Mutating an antibody Fv against a restriction endonuclease

The target is a restriction endonuclease from the Terrabacteria group, or possibly one domain of it: MSGEEFEEFIAKIFCKMGYIANVTQYSHDFGVDIIAEKDGRKIGIQAKCYANPVSNSAIQEIVAGIKYYDCQKGLVITNNIFTKAAIELAQANSIQLWDRKKLEEKISETFS

The starting antibody Fv, numbered sequentially along each chain, is: VH: QVQLVQSGAEVKKPGASVKVSCKASGYTFTDESINWVRQAPGQGLEWMGLILPINGKTNYAQKLQGRVTMTTDTSTSTAYMELRSLRSDDTAVYYCARDDRYGFFLYWGQGTLVTVSS VL: DIQMTQSPSSLSASVGDRVTITCKASQNIDDKLGWYQQKPGKAPKRLIYSASSLDSGVPSRFSGSGSGTEFTLTISNLQPEDFATYYCQQRLIPPWTFGQGTKLEIK

Here is the predicted structure of the unmutated complex.
């Protein structure tokens, strides 16, 4: 699954959960691939389809990026796992993480 | 074609302010950030800050915080950079720049020389 | 802030030479590194984006490599028009910091 296919798939999950979710079209410099909105609240989402664990650099990107899109929450989603450094940095910055197991749970809940 | 056309050279005294304009054309102005970069004579490139025209959000280089204001006028597709309380070490060429879809500055204005001298 | 350190700060070379300029980031920036060429009196010109991707119209004698914290720009078969100042820039997170520059002079 390509990175673009993964982003579209994640956007569909959030739409099924009742969000208005759109893949961002414009900028590689802000680390937010999808903006999901529900009840006036925005979630900035970074979607990583990687062969390797997601590092803390992804967390740094989204922490910076959610400021530019007026997002109340940041979320990094992967089909893999996160490094210990990524988990620690996400906790320090209140960034929510979905690893493969969490993603599979959400797919099961959404498309059952 | 994406074009960024800047206002002309300026000469200022210490303590004054300067406002440089950057008129964009060839794309939807609200789609991408506008960045400002300056270069003092004989020196390297210094990122000053950015503004997102879509929502007016800014990020300024820490050393310029409190002295710089970046704004846009979406009706004219123009970005502005104002630097206040000018000092002689603010003498530089000031550039506006915009990303392409790959995220780095492909498009640059022609530069605006600002000279601060007593 | 992410610091970008270029080396060397200047070098002299002859037409036909192969030169290498390095850029080190103070932290992992993945492939979020660009290279620019600047000639006197002109705005910088982007050569390379995403560490190794060549811009349209840039001669194939230019190449970029690296990821993480260490990056190189290599210019093979130097031409007279390649004598300029070269800058790297990181784009992981703001501020979008530049390296201090490398001046390439003709011998």

All structures and binding outcomes here are computational predictions, and none has been measured.

Step 1 is heavy-chain D99T, and the predicted binding call against the target is a gain. Heavy-chain Asp99, in CDR-H3, holds its negative charge close to the target's Asp29. Threonine is neutral and only grazes that residue in this model, so the likely benefit is relief from repulsion. It comes even though light-chain Pro94 loses contact with target Tyr68. This variant becomes the incumbent, the best design so far and the base for further mutations.

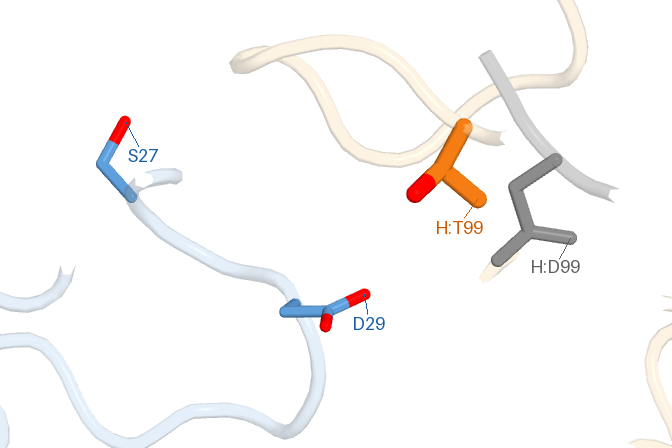
Heavy-chain D99T near target Ser27 and Asp29, with the old side chain gray, the new one orange and target residues blue. In every panel, a dashed line is a polar contact in that particular model; only those that persist from model to model count as bonds in the text.

Step 2 puts D31R on the heavy chain, and predicted binding is flat against the incumbent. In CDR-H1, Asp31 rests against target Gln25, whereas arginine makes a backbone-to-backbone hydrogen bond with target Ser27. That bond needs no particular side chain, which may explain why reversing the charge matters so little. The incumbent keeps Asp31.

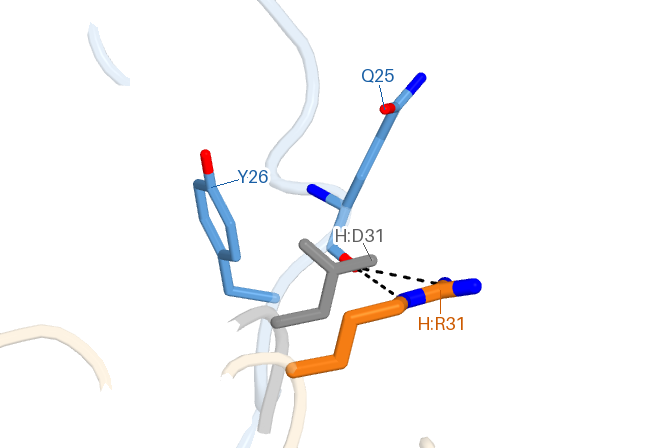
Heavy-chain D31R with target Gln25 and Tyr26.

Step 3 pairs heavy-chain E32F with light-chain I93L, and in terms of computed binding it is an improvement over the incumbent. Heavy-chain Glu32, in CDR-H1, is another acid near target Asp29. Phenylalanine removes that charge and just brushes target Gln25. In CDR-L3, leucine lies against target Gln60 much as isoleucine does. Less repulsion is again a plausible reason, but neither mutation is tested alone. Both are carried forward.

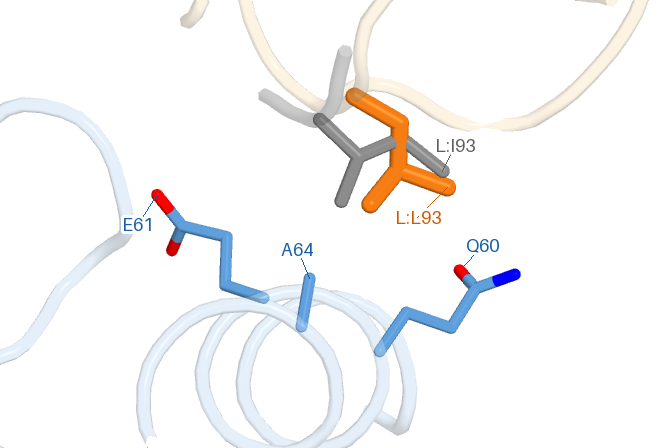
Light-chain I93L with target Gln60, Glu61 and Ala64.

Step 4 combines heavy-chain S33A and T99L, which are predicted to make the interaction weaker than the incumbent's. In the incumbent's model, Ser33 in CDR-H1 and Thr99 in CDR-H3 both hydrogen-bond to target Asp29. Alanine bonds to it only through the backbone, and leucine offers only a nonpolar surface. Taking hydroxyls away from a carboxylate probably leaves its charge poorly satisfied, though the cost cannot be divided between the mutations. Neither is kept.

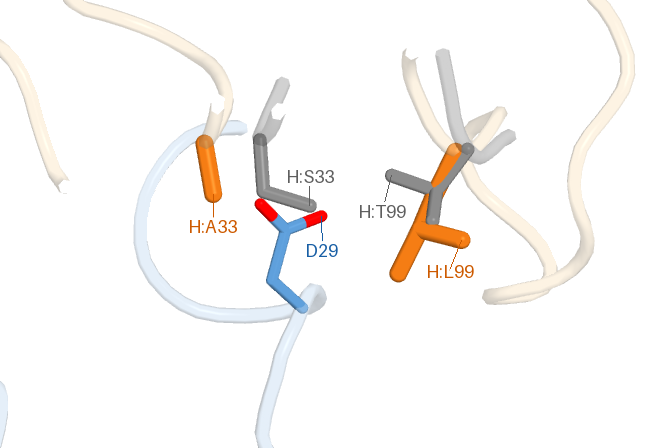
Heavy-chain T99L and S33A with target Asp29.

Step 5 is heavy-chain K57Y, and the modeled complex suggests that it loosens binding. Lys57, in CDR-H2, forms a salt bridge with target Asp70, hydrogen-bonds to the backbone of target Lys67 and lies along target Tyr68. Tyrosine retains only the Tyr68 contact. Heavy-chain Leu52 and Asn55 also lose their hold on Tyr68, while light-chain Trp96 gains packing against target Asp29 as heavy-chain Thr99 loses it. A neutral ring seems a poor substitute for a charged amine here, and Lys57 stays.

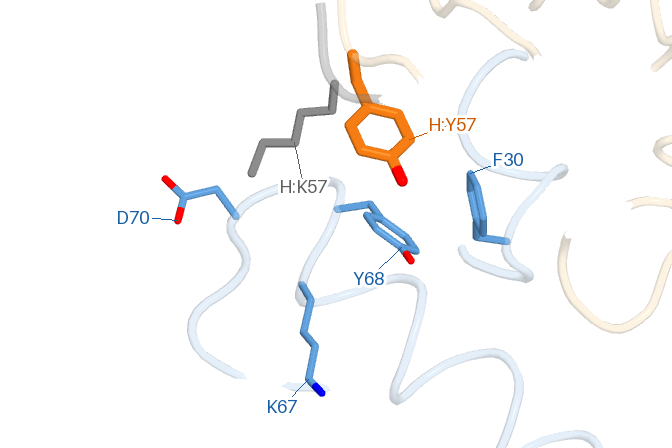
Heavy-chain K57Y with target Phe30, Lys67, Tyr68 and Asp70.

Step 6 gives the heavy-chain R101H variant, predicted to be an equivalent binder to the incumbent. Arg101, in CDR-H3, forms salt bridges with target Glu4 and Glu7, while the shorter histidine settles against target His28 instead. The new contact may offset the lost ones, or the bridges may be worth little, as is common where water competes for the charges. The incumbent is unchanged.

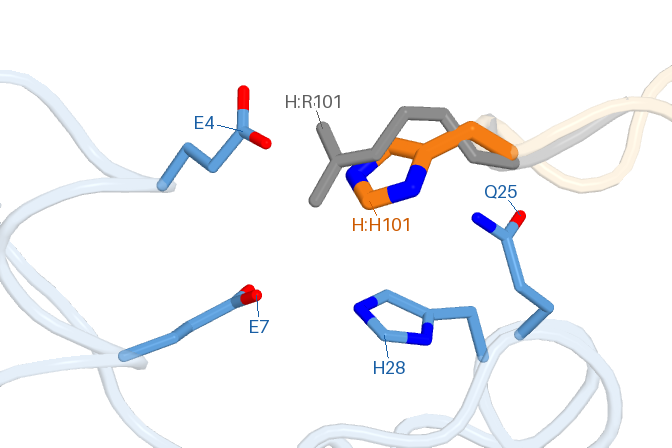
Heavy-chain R101H with target Glu4, Glu7, Gln25 and His28.

Step 7 is light-chain D30V, and the computed binding call is a loss. Asp30, in CDR-L1, hydrogen-bonds to target Ser55. Valine's side chain cannot do so and only skims target Ser55 and Ser57, and light-chain Gln27 also loses its bond to target Gln60. This hydroxyl-bearing patch appears to prefer a polar partner, and the mutation is dropped.

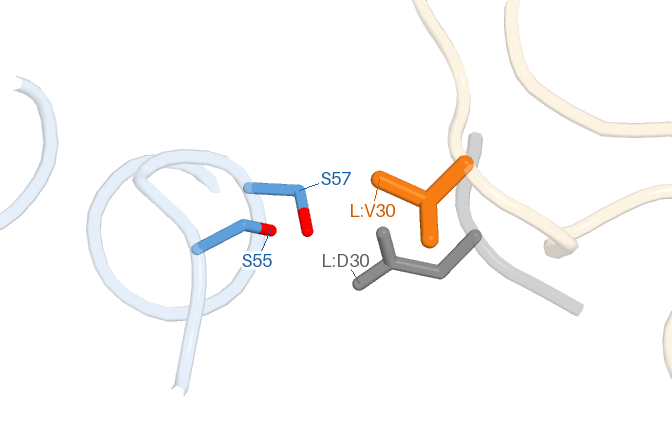
Light-chain D30V with target Ser55 and Ser57.

Step 8 brings together heavy-chain I54Y and T99L and light-chain L93S, and predicted binding is far down against the incumbent. In CDR-H2, tyrosine keeps isoleucine's contact with target Tyr26 and also reaches target Tyr69. However, heavy-chain Leu99 again gives up the hydrogen bond to target Asp29, and the small light-chain Ser93 no longer holds target Gln60. Heavy-chain Arg101 loses its bridge to target Glu7 as well. New contacts elsewhere, including light-chain Pro94 against target Tyr68, evidently do not compensate. T99L is a suspect because it also features in step 4, but it is never isolated. All of these mutations are discarded.

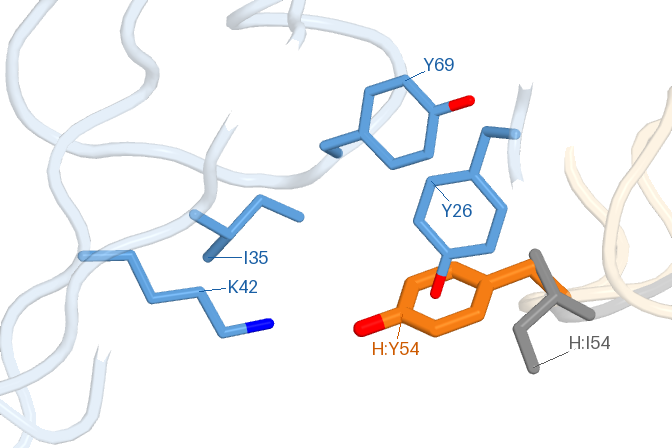
Heavy-chain I54Y with target Tyr26, Ile35, Lys42 and Tyr69.

Step 9 is heavy-chain T99K, which in terms of predicted binding is neither a gain nor a loss. Lysine replaces threonine's hydrogen bond and packing at target Asp29 with a salt bridge. Other heavy-chain contacts shift, with Phe32 and Arg101 gaining and Asp31 and Leu52 losing. Together with the aspartate and leucine results, this suggests that position 99 suits a hydrogen-bond donor without negative charge, and that a positive charge adds no net benefit. Thr99 stays.

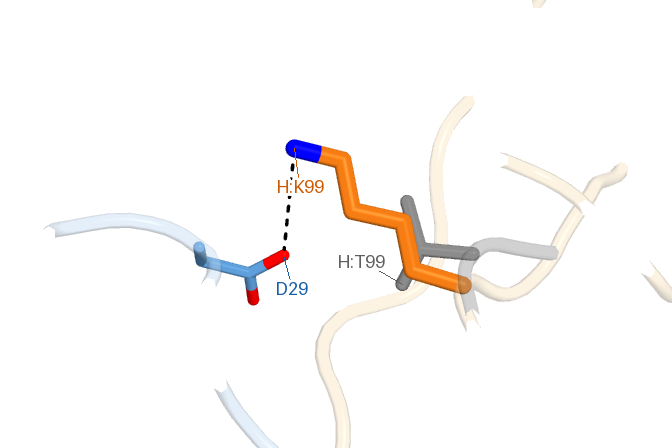
Heavy-chain T99K with target Asp29.

Step 10 combines heavy-chain L52I and I54W with light-chain W96R, and relative to the incumbent the modeled interaction is stronger. In CDR-H2, Ile52 keeps leucine's contacts with target Tyr68 and Tyr69 and adds target Phe30, while Trp54 presents a broader surface than isoleucine to target Tyr26. In CDR-L3, Arg96 trades tryptophan's contact with target Phe30 for a hydrogen bond to the backbone of target Asp29. The backbone of heavy-chain Ser33 also gains a bond to Asp29. Better coverage of the aromatic patch and more polar partners for Asp29 could both contribute. The mutations enter the incumbent as a set.

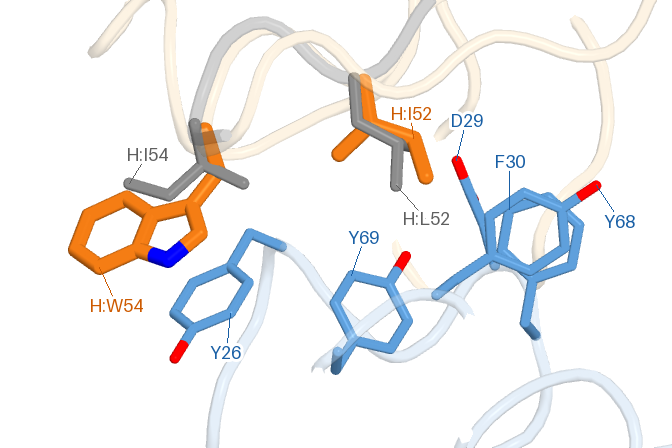
Heavy-chain L52I and I54W with target Tyr26, Asp29, Phe30, Tyr68 and Tyr69.

Step 11 gives a variant with heavy-chain S33H and light-chain R91K, expected to be a weaker binder than the incumbent. Heavy-chain Ser33 bonds only to target Asp29, whereas histidine also bonds to target Tyr69 and the Tyr26 backbone and presses against target Phe30. In CDR-L3, lysine keeps arginine's salt bridge with target Glu61 but moves a hydrogen bond from the backbone of target Asp29 to that of His28. The contacts look richer and do not explain the loss. Neither mutation is kept.

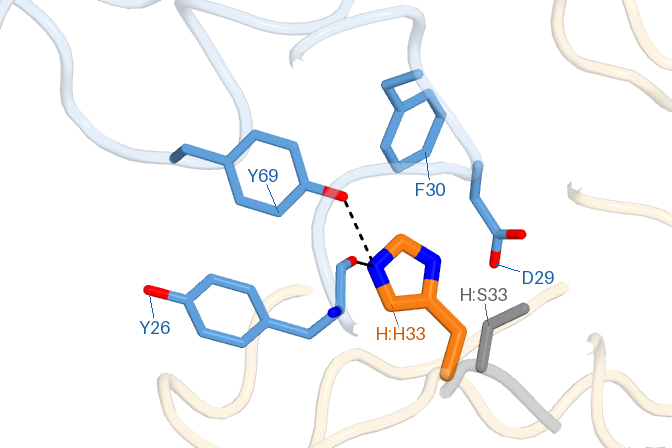
Heavy-chain S33H with target Tyr26, Asp29, Phe30 and Tyr69.

Step 12 pairs heavy-chain D100N with light-chain I29H, and the modeled complex suggests much looser binding. Asp100, in CDR-H3, has only a marginal contact with target Asp29, and asparagine has no consistent partner. Position 29 of CDR-L1 stays at the fringe of target Ser57 with either residue. Elsewhere, hydrogen bonds from the heavy-chain Ser33 backbone and light-chain Gln27 disappear, while light-chain Arg96 gains a bridge to target Asp29 and heavy-chain Arg101 meets target His28. These changes hardly account for so large a drop, and altered loop shape is only a possibility. The incumbent stands.

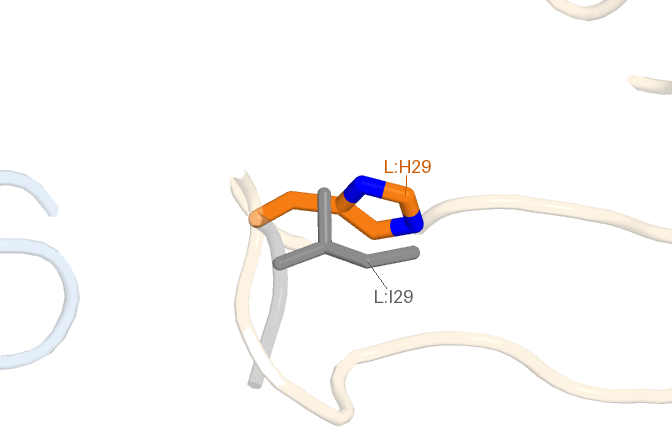
Light-chain I29H, with no target residue close enough to be drawn.

Step 13 combines heavy-chain D31N and light-chain Q27R, and the predicted binding call is a loss. Heavy-chain Asp31 sits against target Gln25, while asparagine makes only glancing contact with Gln25 and Tyr26. In CDR-L1, arginine forfeits glutamine's hydrogen bond to target Gln60. Since heavy-chain position 31 tolerates arginine in step 2, the lost light-chain bond is the likelier cause, though this pair cannot prove it. Both mutations are dropped.

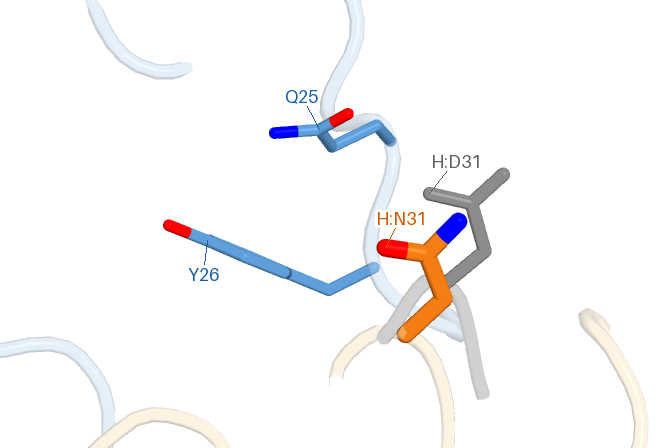
Heavy-chain D31N with target Gln25 and Tyr26.

Step 14 puts heavy-chain K57Y on the present incumbent, and computed binding is sharply down. As in step 5, tyrosine stays against target Tyr68 but loses the bridge to target Asp70 and the bond to the Lys67 backbone. This time heavy-chain Asn59 also loses its hydrogen bond to Tyr68. A predicted loss on both backgrounds supports the inference that lysine's polar contacts matter, and Lys57 is retained.

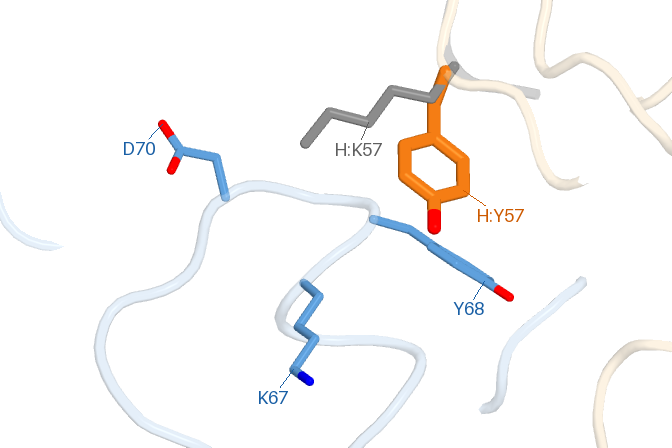
Heavy-chain K57Y with target Lys67, Tyr68 and Asp70.

Step 15 makes heavy-chain N55L and T58Y in CDR-H2, and in terms of predicted binding it is a setback. Leucine exchanges asparagine's hydrogen bond to the backbone of target Tyr68 for nonpolar contact with target Tyr69, while position 58 remains peripheral to Tyr68. Heavy-chain Lys57, between them, loses its contacts with target Lys67 and Tyr68, and the bonds around target Asp29 rearrange. The pair probably disturbs how this loop sits on the target, and it is not kept.

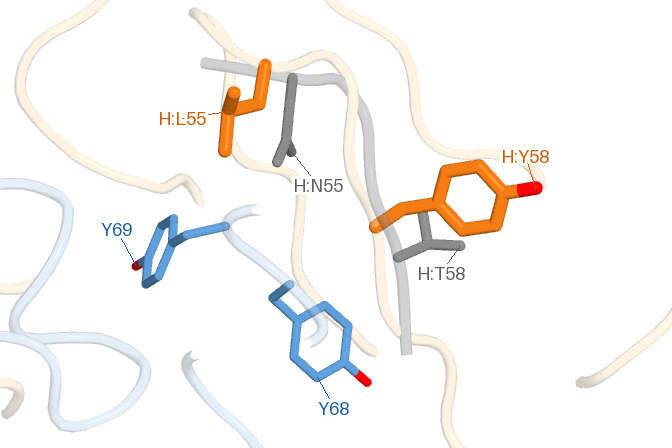
Heavy-chain N55L and T58Y with target Tyr68 and Tyr69.

The best design overall is the incumbent from step 10, carrying heavy-chain E32F, L52I, I54W and D99T and light-chain I93L and W96R. It is predicted to bind far better than the starting antibody, with moderate confidence in the modeled interface.

Its sequence is: VH: QVQLVQSGAEVKKPGASVKVSCKASGYTFTDFSINWVRQAPGQGLEWMGLIIPWNGKTNYAQKLQGRVTMTTDTSTSTAYMELRSLRSDDTAVYYCARTDRYGFFLYWGQGTLVTVSS VL: DIQMTQSPSSLSASVGDRVTITCKASQNIDDKLGWYQQKPGKAPKRLIYSASSLDSGVPSRFSGSGSGTEFTLTISNLQPEDFATYYCQQRLLPPRTFGQGTKLEIK

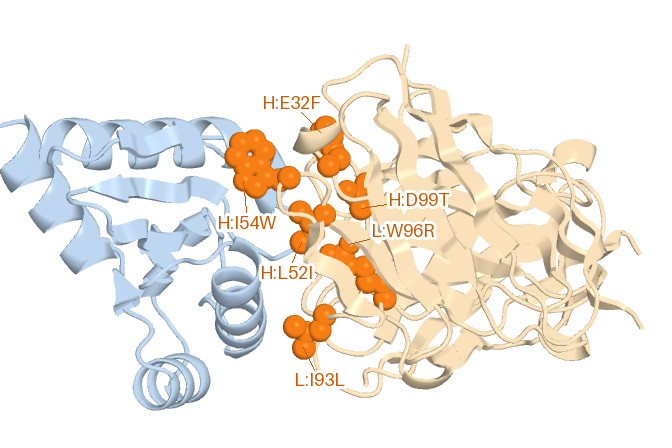
The whole final complex, with the target pale blue, the antibody pale orange and side chains that differ from the start as orange spheres.

Against this target, the predictions favor surrounding its Asp29 with hydrogen-bond donors and clearing the acids from heavy-chain position 99 and probably 32. Heavy-chain Ser33 and Thr99 supply small polar side chains, and light-chain Arg91 and Arg96 reach the Asp29 backbone. The target's aromatic Tyr26, Phe30, Tyr68 and Tyr69 appear to suit hydrophobic partners such as heavy-chain Ile52 and Trp54, although those are tested only within a group.

The predictions also favor keeping heavy-chain Lys57 opposite target Asp70 and light-chain Asp30 opposite target Ser55. With less certainty, they favor heavy-chain Asn55 at the backbone of target Tyr68, and light-chain Gln27 and Leu93 as polar and nonpolar partners for target Gln60. Heavy-chain positions 31 and 101 show some latitude. The changes to avoid are those that trade established polar bonds for hydrophobic bulk, and a mutation should not be assumed safe because it adds contacts or lies at the edge of the interface.